Scientist: Our target is a lipocalin-like domain-containing protein from Cytophagales: MKHVVLLLSLLLVLACSKSDDTVSPNNLIGTWRLITYCKPASSSTCMTVDVPSNKGVFITFNYAGEFNEFYENTKPVEYSFLGCFGGNYKTEGNNIRIMAACMSSMNGKLIPLLSLTGNRLVLNPYSTGEYVFIRR

The starting binder is a nanobody, numbered sequentially along its chain: EVQLVESGGGLVQPGGSLRLSCAASGFTISSFTNSWVRQAPGKGLEWIGRINSFGVTKYNPSLKSLVTISRDNSKNTLYLQMNSLRAEDTATYYCATDFTLRGGDPIFYWGQGTTVTVSS

Predicted complex (target, then binder):
Amino acid sequence: MKHVVLLLSLLLVLACSKSDDTVSPNNLIGTWRLITYCKPASSSTCMTVDVPSNKGVFITFNYAGEFNEFYENTKPVEYSFLGCFGGNYKTEGNNIRIMAACMSSMNGKLIPLLSLTGNRLVLNPYSTGEYVFIRR
Amino acid sequence: EVQLVESGGGLVQPGGSLRLSCAASGFTISSFTNSWVRQAPGKGLEWIGRINSFGVTKYNPSLKSLVTISRDNSKNTLYLQMNSLRAEDTATYYCATDFTLRGGDPIFYWGQGTTVTVSS
Repeated sequence: MKHVVLLLSLLLVLACSKSDDTVSPNNLIGTWRLITYCKPASSSTCMTVDVPSNKGVFITFNYAGEFNEFYENTKPVEYSFLGCFGGNYKTEGNNIRIMAACMSSMNGKLIPLLSLTGNRLVLNPYSTGEYVFIRR
Repeated sequence: EVQLVESGGGLVQPGGSLRLSCAASGFTISSFTNSWVRQAPGKGLEWIGRINSFGVTKYNPSLKSLVTISRDNSKNTLYLQMNSLRAEDTATYYCATDFTLRGGDPIFYWGQGTTVTVSS
């Protein structure tokens, strides 16, 4: 009886836990490493770029609604996501709206969220191809 | 081809001043919004400020009293004046131009950066 009650109480606490829960928008929270992307070209095409494993291109999303880009052993001119340092974000259905001071538009940029799992994030920021991230 | 080339970085004493330059080629710098951005070692990118095509500036509030952005259209060059420099201002400084294309999507071109070291 006590072990069954303790298990039920533990299960309820675990069911309320936010640790890597796939039902919550909190799955976006954390640090993501860009591994491959289709970099926009001058027309309607893109060019696939793989980020070398010794170069770090990262984006972070936090609980305060802020995002940031940062670079390790590389520079925005070499590899980048938006190449736009950071700002605020908001989830809007199957999209992320990014609002950064670097942008000319006060409405920011609506980025399609193509896939989000516990370890994988896929965005289509330019409508030309996928930007694929893994969780750091 | 579009290029942005930063210069004027180097070693400077705390309390000193420094002016960085960003020479643009392949486009008219005054036709776009231009930003200065920096990355200190081990930290994320920090936006410093921008100047738009009308010459209107906007600054990161935490840096506003320490920095001034200006532009010389005859030299196609963007400037960052920094005063009262501190060790925490040690970073690589980049200029970036917002080339908003088709549908309002931001596309930034970046320079290679110039390194500022503030050290006694």

How does it sit on the target?

Colleague: All structures and binding effects here are computed predictions, not experimental findings. The framework supplies much of the interface. Its Gln39, Leu45 and Gln112 hydrogen-bond along the target's Asn68 to Lys75 stretch, while Leu45 and Trp47 cover target Phe85, and Tyr94 and Trp110 meet target Pro76. From CDR2, Arg50 bonds to target Ala101. In CDR3, Asp98 bonds to target Ser104, Asp105 and Pro106 meet target Lys109, and Phe108 rests against target Cys84 and Cys102.

Scientist: Describe the change in predicted affinity resulting from p.Asp105Phe/p.Phe108Val.

Colleague: Predicted affinity falls. Position 105 trades its salt bridge to target Lys109 for packing against target Tyr126, and the smaller Val108 loses both target cysteines. The start remains our working design.

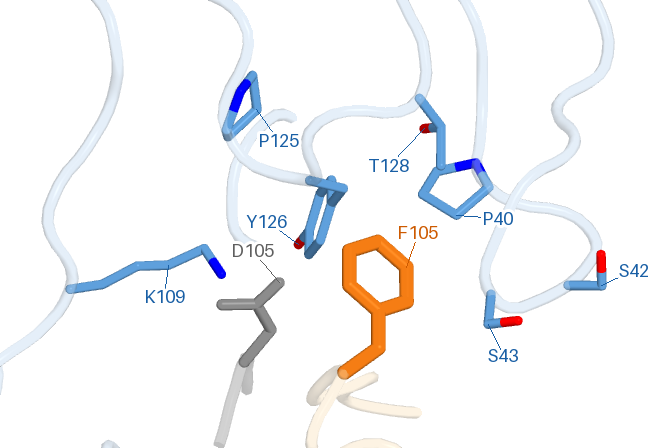
The p.Asp105Phe substitution near target Lys109 and Tyr126, with the old side chain gray, the new one orange and target residues blue. The close-ups each come from a single predicted structure, whose polar contacts are dashed; the description keeps to bonds found in a majority of the models.

Scientist: How does p.Asp105Ile/p.Phe108Val look for binding?

Colleague: Unremarkable, with predicted binding about unchanged, so it is not kept. Ile105 also swaps the salt bridge for target Tyr126, while Val108 lies against target Gly83. Alongside this valine, isoleucine apparently suits position 105 better than phenylalanine.

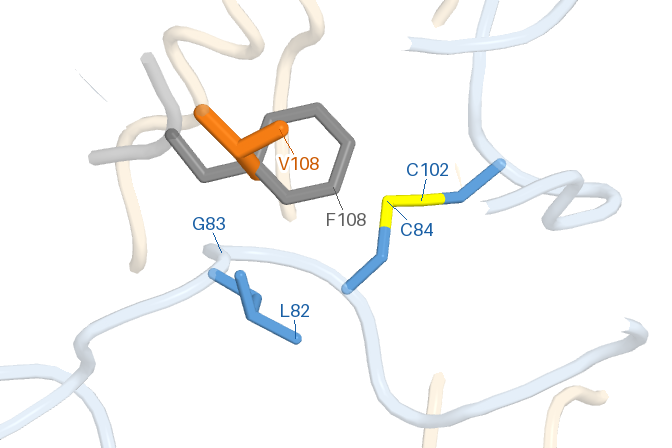
The p.Phe108Val substitution beside target Gly83, Cys84 and Cys102.

Scientist: Does p.Arg50Leu/p.Pro106Gln reduce affinity for the target?

Colleague: Yes, predicted affinity decreases. Leucine cannot make arginine's hydrogen bond to the target Ala101 backbone, and glutamine replaces a rigid ring against target Lys109. The binder's placement becomes uncertain, so neither substitution can be singled out.

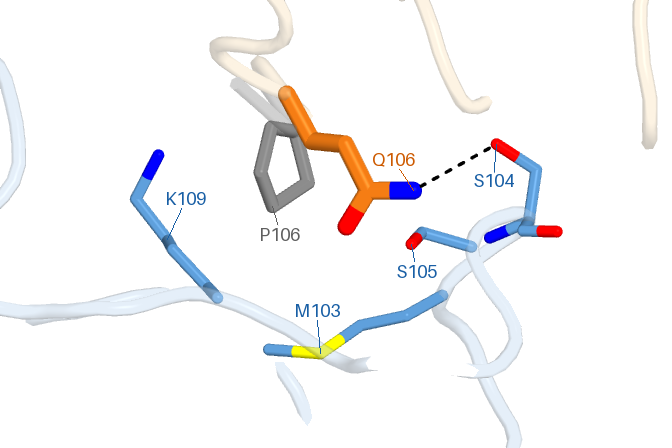
The p.Pro106Gln substitution near target Met103 and Lys109.

Scientist: Does p.Asp98Asn/p.Asp105Thr cost us anything in binding?

Colleague: Yes, much predicted binding is lost, and no reliable pose emerges. Two negative charges disappear, one facing target Ser104 and one paired with target Lys109. Either loss could matter.

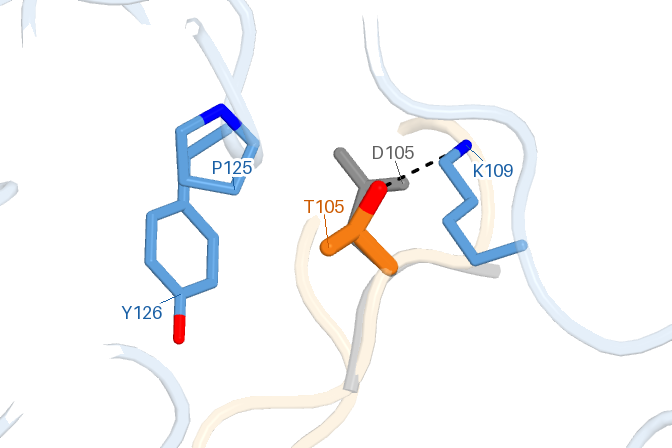
The p.Asp105Thr substitution near target Lys109, Pro125 and Tyr126.

Scientist: Describe what p.Phe108Ser does to affinity.

Colleague: Predicted affinity falls sharply. The complex cannot be modelled with confidence, but a small polar serine probably cannot replace the ring's nonpolar packing against target Cys84 and Cys102.

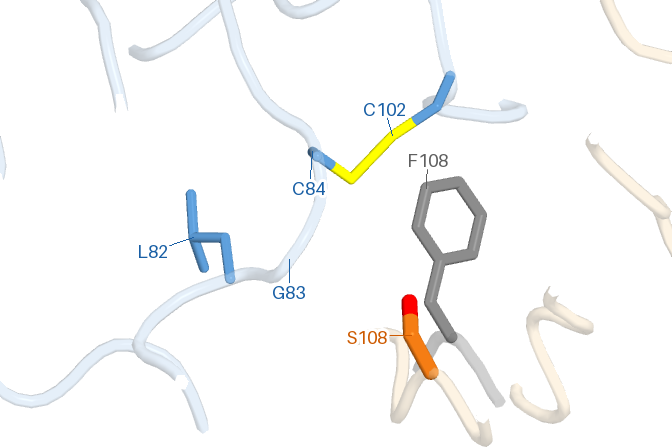
The p.Phe108Ser substitution beside target Cys84 and Cys102.

Scientist: How does p.Thr33Val look?

Colleague: Neutral, with modelled binding about the same. Both similarly sized side chains only graze target Ser104 from CDR1, suggesting that threonine's hydroxyl contributes little. We stay with the starting design.

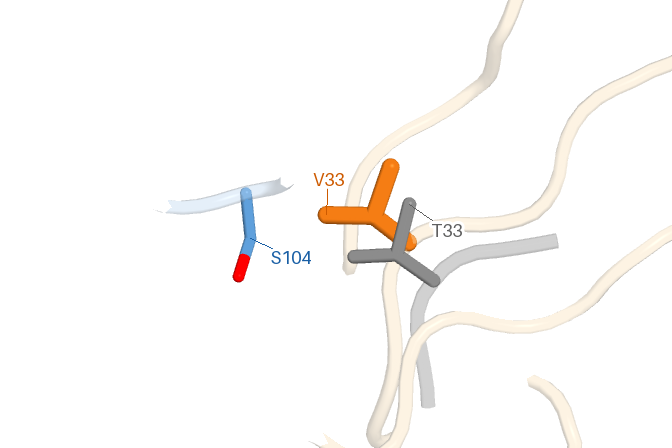
The p.Thr33Val substitution near target Ser104.

Scientist: Does p.Thr33Phe/p.Pro106Trp reduce affinity?

Colleague: No, predicted affinity increases, and this becomes the working design. Phe33 packs against target Ser104, while Trp106 spreads beyond target Lys109 to Leu82, Cys84, Ile98 and Met103. The binder's Gly104 backbone also bonds to that lysine. Burying more nonpolar surface plausibly helps, though this step cannot divide the credit.

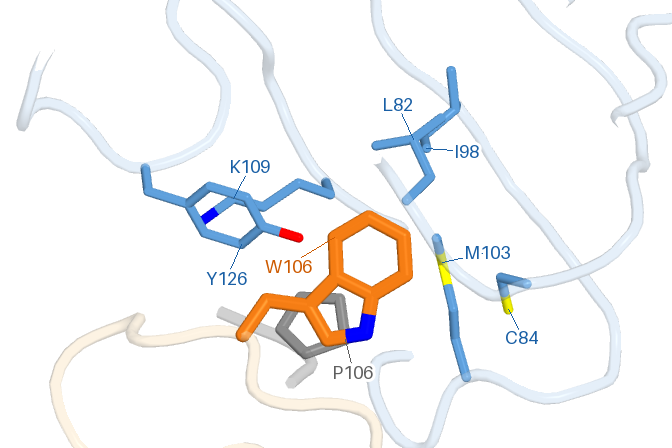
The p.Pro106Trp substitution among target Leu82, Cys84, Ile98, Met103 and Lys109.

Scientist: Does p.Phe33Tyr/p.Phe108Tyr cost us anything?

Colleague: Yes, the predicted loss is large, and the pose becomes unreliable. Each ring gains a hydroxyl, which needs room and a bonding partner. That may be awkward where Phe108 met target Gly83, Cys84 and Cys102, or where Phe33 met target Ser104.

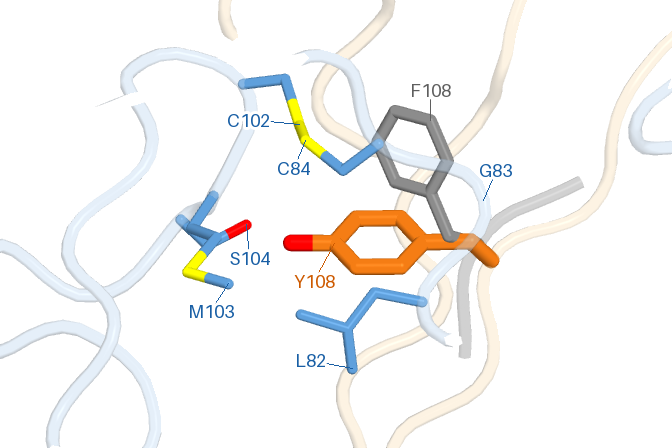
The p.Phe108Tyr substitution beside target Gly83, Cys84 and Cys102.

Scientist: Describe the change in affinity from p.Asp98Glu.

Colleague: Predicted affinity falls. The longer glutamate keeps both hydrogen bonds to target Ser104, and binder Asp105 regains its salt bridge. However, backbone bonds from Leu45 to target Asn68 and from Gly104 to target Lys109 disappear, as does Trp106's contact with target Leu82. The extra length may shift the binder's seating.

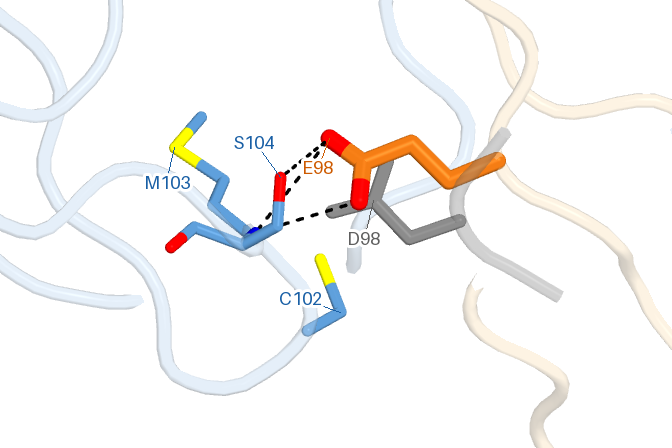
The p.Asp98Glu substitution beside target Cys102, Met103 and Ser104.

Scientist: How does p.Arg50Thr/p.Trp106Pro look for binding?

Colleague: Promising: predicted binding improves, and both substitutions join the working design. Thr50 gives up the bond to target Ala101, and the restored Pro106 touches only target Lys109. Elsewhere, Phe33 gains target Met103, and Trp110 gains target Cys84 and a hydrogen bond to target Ser80. Smaller side chains may let these rings settle closer.

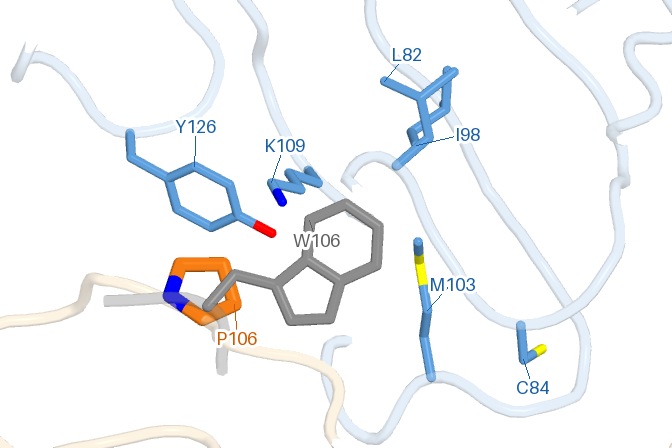
The p.Trp106Pro substitution near target Leu82, Met103 and Lys109.

Scientist: Does p.Phe108Thr reduce affinity?

Colleague: Yes, predicted affinity decreases greatly, leaving no trustworthy pose. Phe108 now covers target Gly83, Cys84, Cys102 and Met103, and threonine is probably too short and polar for that patch.

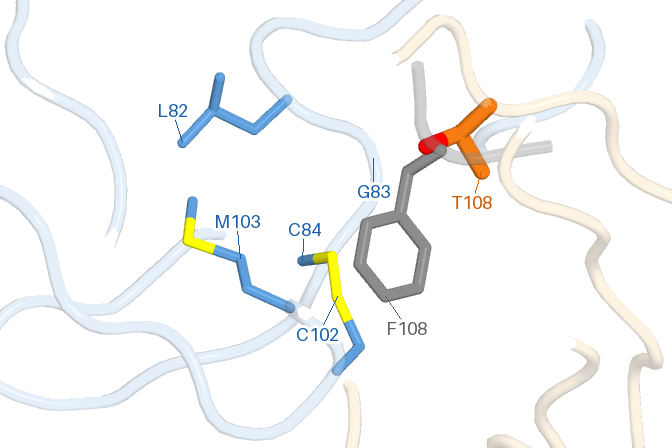
The p.Phe108Thr substitution beside target Cys84, Cys102 and Met103.

Scientist: Is there a binding cost to p.Phe33Tyr/p.Phe108Asp?

Colleague: Yes, a heavy one is predicted, and the new contacts are uncertain. A charge on Phe108's largely nonpolar patch is a likely penalty, although altering the ring against target Met103 and Ser104 at position 33 may contribute.

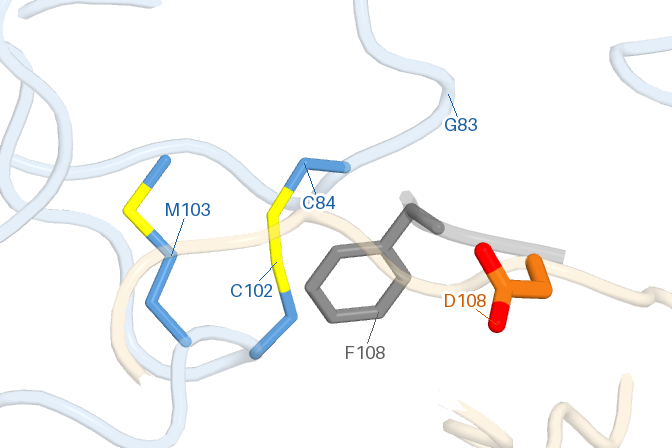
The p.Phe108Asp substitution beside target Gly83, Cys84, Cys102 and Met103.

Scientist: Describe the effect of p.Asp98Glu on the current working design.

Colleague: Predicted affinity rises, and the substitution is kept. Glu98 retains both bonds to target Ser104 and the contact with target Met103, and adds packing against the serine. Binder Leu101 also reaches target Tyr126. The same substitution was unfavorable alongside Arg50 and Trp106, so its value appears to depend on those residues.

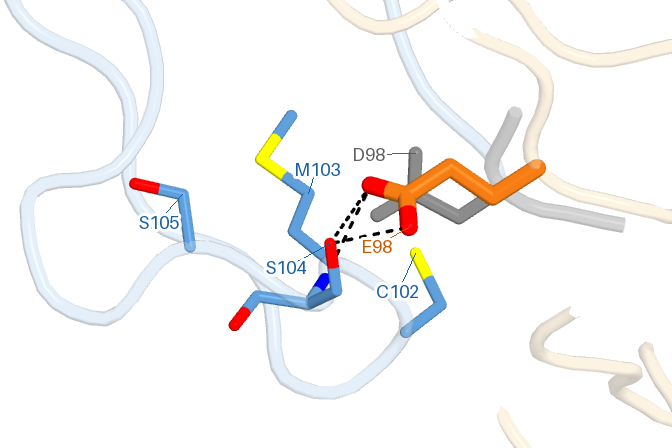
The p.Asp98Glu substitution beside target Met103, Ser104 and Ser105.

Scientist: How does p.Ser35Phe/p.Phe108Met look?

Colleague: Very poor; modelled binding deteriorates sharply. In CDR1, Phe35 presses against target Cys102, which serine only brushed, while Met108 keeps just that cysteine from the old patch. Gln39 and Leu45 lose their hydrogen bonds to the target strand, suggesting a displaced framework.

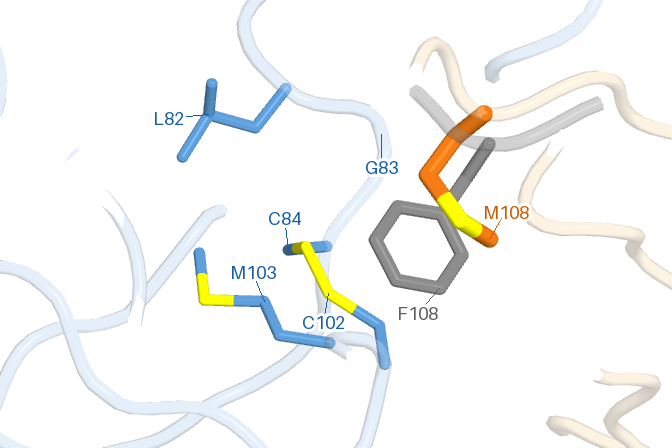
The p.Phe108Met substitution near target Cys84, Cys102 and Met103.

Scientist: Does p.Ser35Leu/p.Ile107Val reduce affinity?

Colleague: Yes, predicted affinity drops steeply. Leu35 reaches target Cys102, but the shorter Val107 in CDR3 nearly loses target Tyr126. Glu98's packing and Leu45's bond to target Asn68 also go. Bulk at 35 may crowd the interface, though no step isolates it.

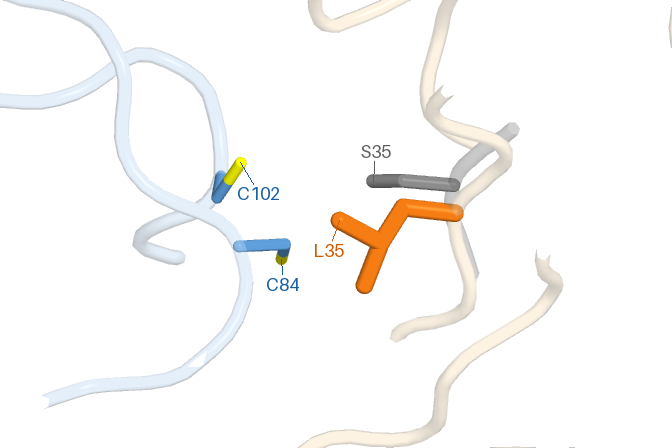
The p.Ser35Leu substitution near target Cys84 and Cys102.

Scientist: Does p.Ile107Pro cost us anything?

Colleague: Yes, predicted binding weakens. Pro107 still meets target Tyr126, but binder Pro106 leaves target Lys109 for that tyrosine, and Leu101 loses its contact there. Consecutive prolines may force a different loop shape.

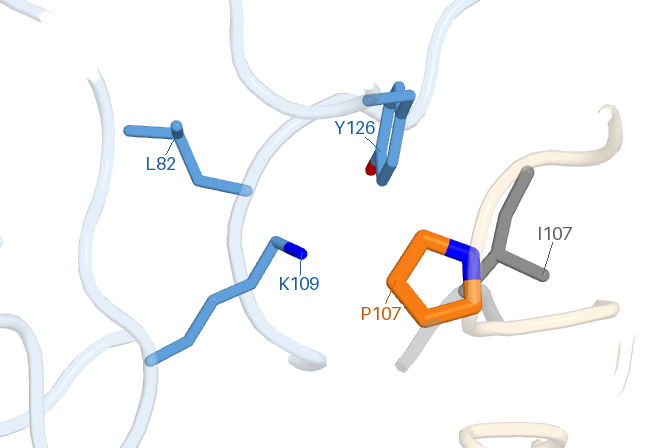
The p.Ile107Pro substitution near target Leu82, Lys109 and Tyr126.

Scientist: Describe the change resulting from p.Asp105Ala/p.Pro106Tyr.

Colleague: Predicted affinity falls a long way. Position 105 only skims the target before and after, whereas Tyr106 loses proline's packing and backbone bond to target Lys109. Trp110 also loses packing against target Ser80. A new contact from binder Arg102 to target Ser43 apparently cannot compensate.

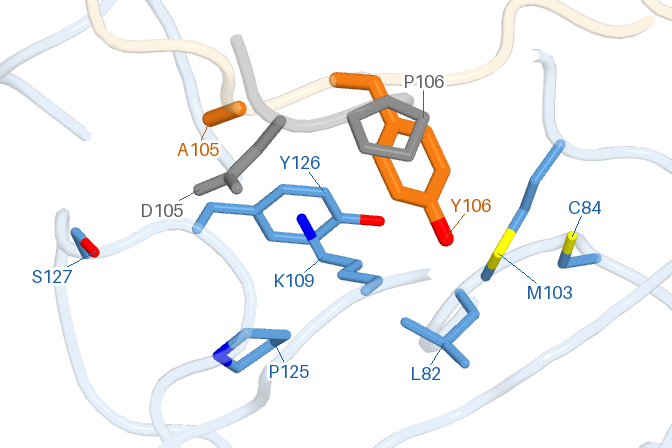
The p.Asp105Ala/p.Pro106Tyr substitutions near target Lys109, Pro125, Tyr126 and Ser127.

Scientist: How does p.Ile107Leu look for binding?

Colleague: Poor; predicted binding deteriorates. Both isomers lie against target Tyr126, so the contacts do not explain the difference.

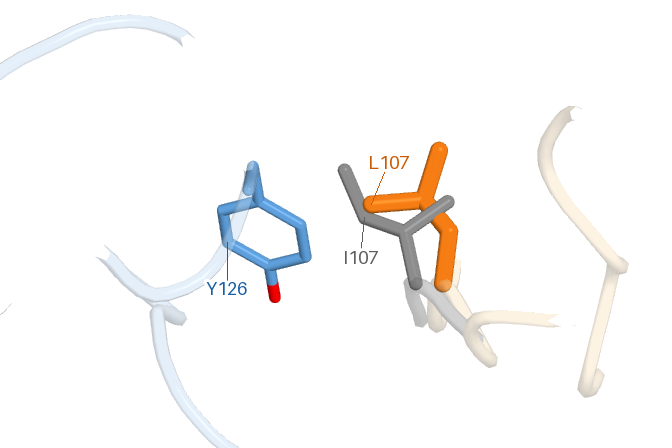
The p.Ile107Leu substitution beside target Tyr126.

Scientist: Which design comes out best overall?

Colleague: The one carrying p.Thr33Phe/p.Arg50Thr/p.Asp98Glu, with a confidently modelled interface and far better predicted binding than the start: EVQLVESGGGLVQPGGSLRLSCAASGFTISSFFNSWVRQAPGKGLEWIGTINSFGVTKYNPSLKSLVTISRDNSKNTLYLQMNSLRAEDTATYYCATEFTLRGGDPIFYWGQGTTVTVSS

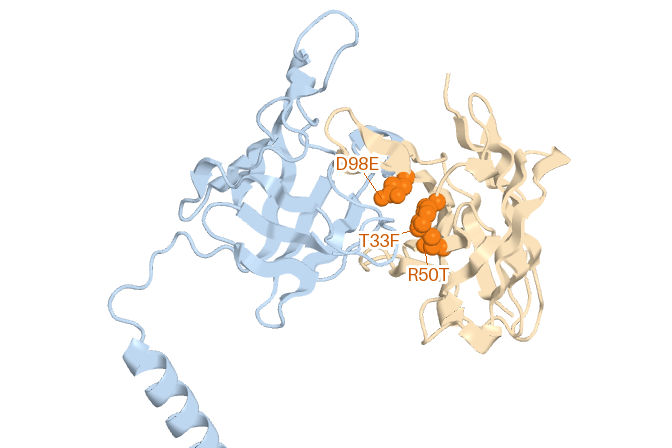
The final complex, with the target pale blue, the binder pale orange and side chains that differ from the start as orange spheres.

Scientist: So what does this target want from a binder?

Colleague: The predictions favor an undisturbed framework face, with Gln39 and Leu45 bonded to the target's Asn68 to Tyr71 strand, Gln112 bonded to target Lys75, and aromatic packing from Trp47, Tyr94 and Trp110.

In the loops, they favor phenylalanine at 108 over the target cysteines, and phenylalanine at 33 with an acid at 98 beside target Ser104. Glutamate is the preferred acid once Thr50 and Pro106 are in place. Pro106 suits target Lys109, and Ile107 suits target Tyr126 better than leucine or proline, while the starting salt bridge at 105 appears dispensable.

They disfavor polar or charged residues at 108, where the only replacement to break even is nonpolar valine paired with Ile105. Bulk at 35 and tyrosine at 33 also look worth avoiding, although both appear only alongside other substitutions.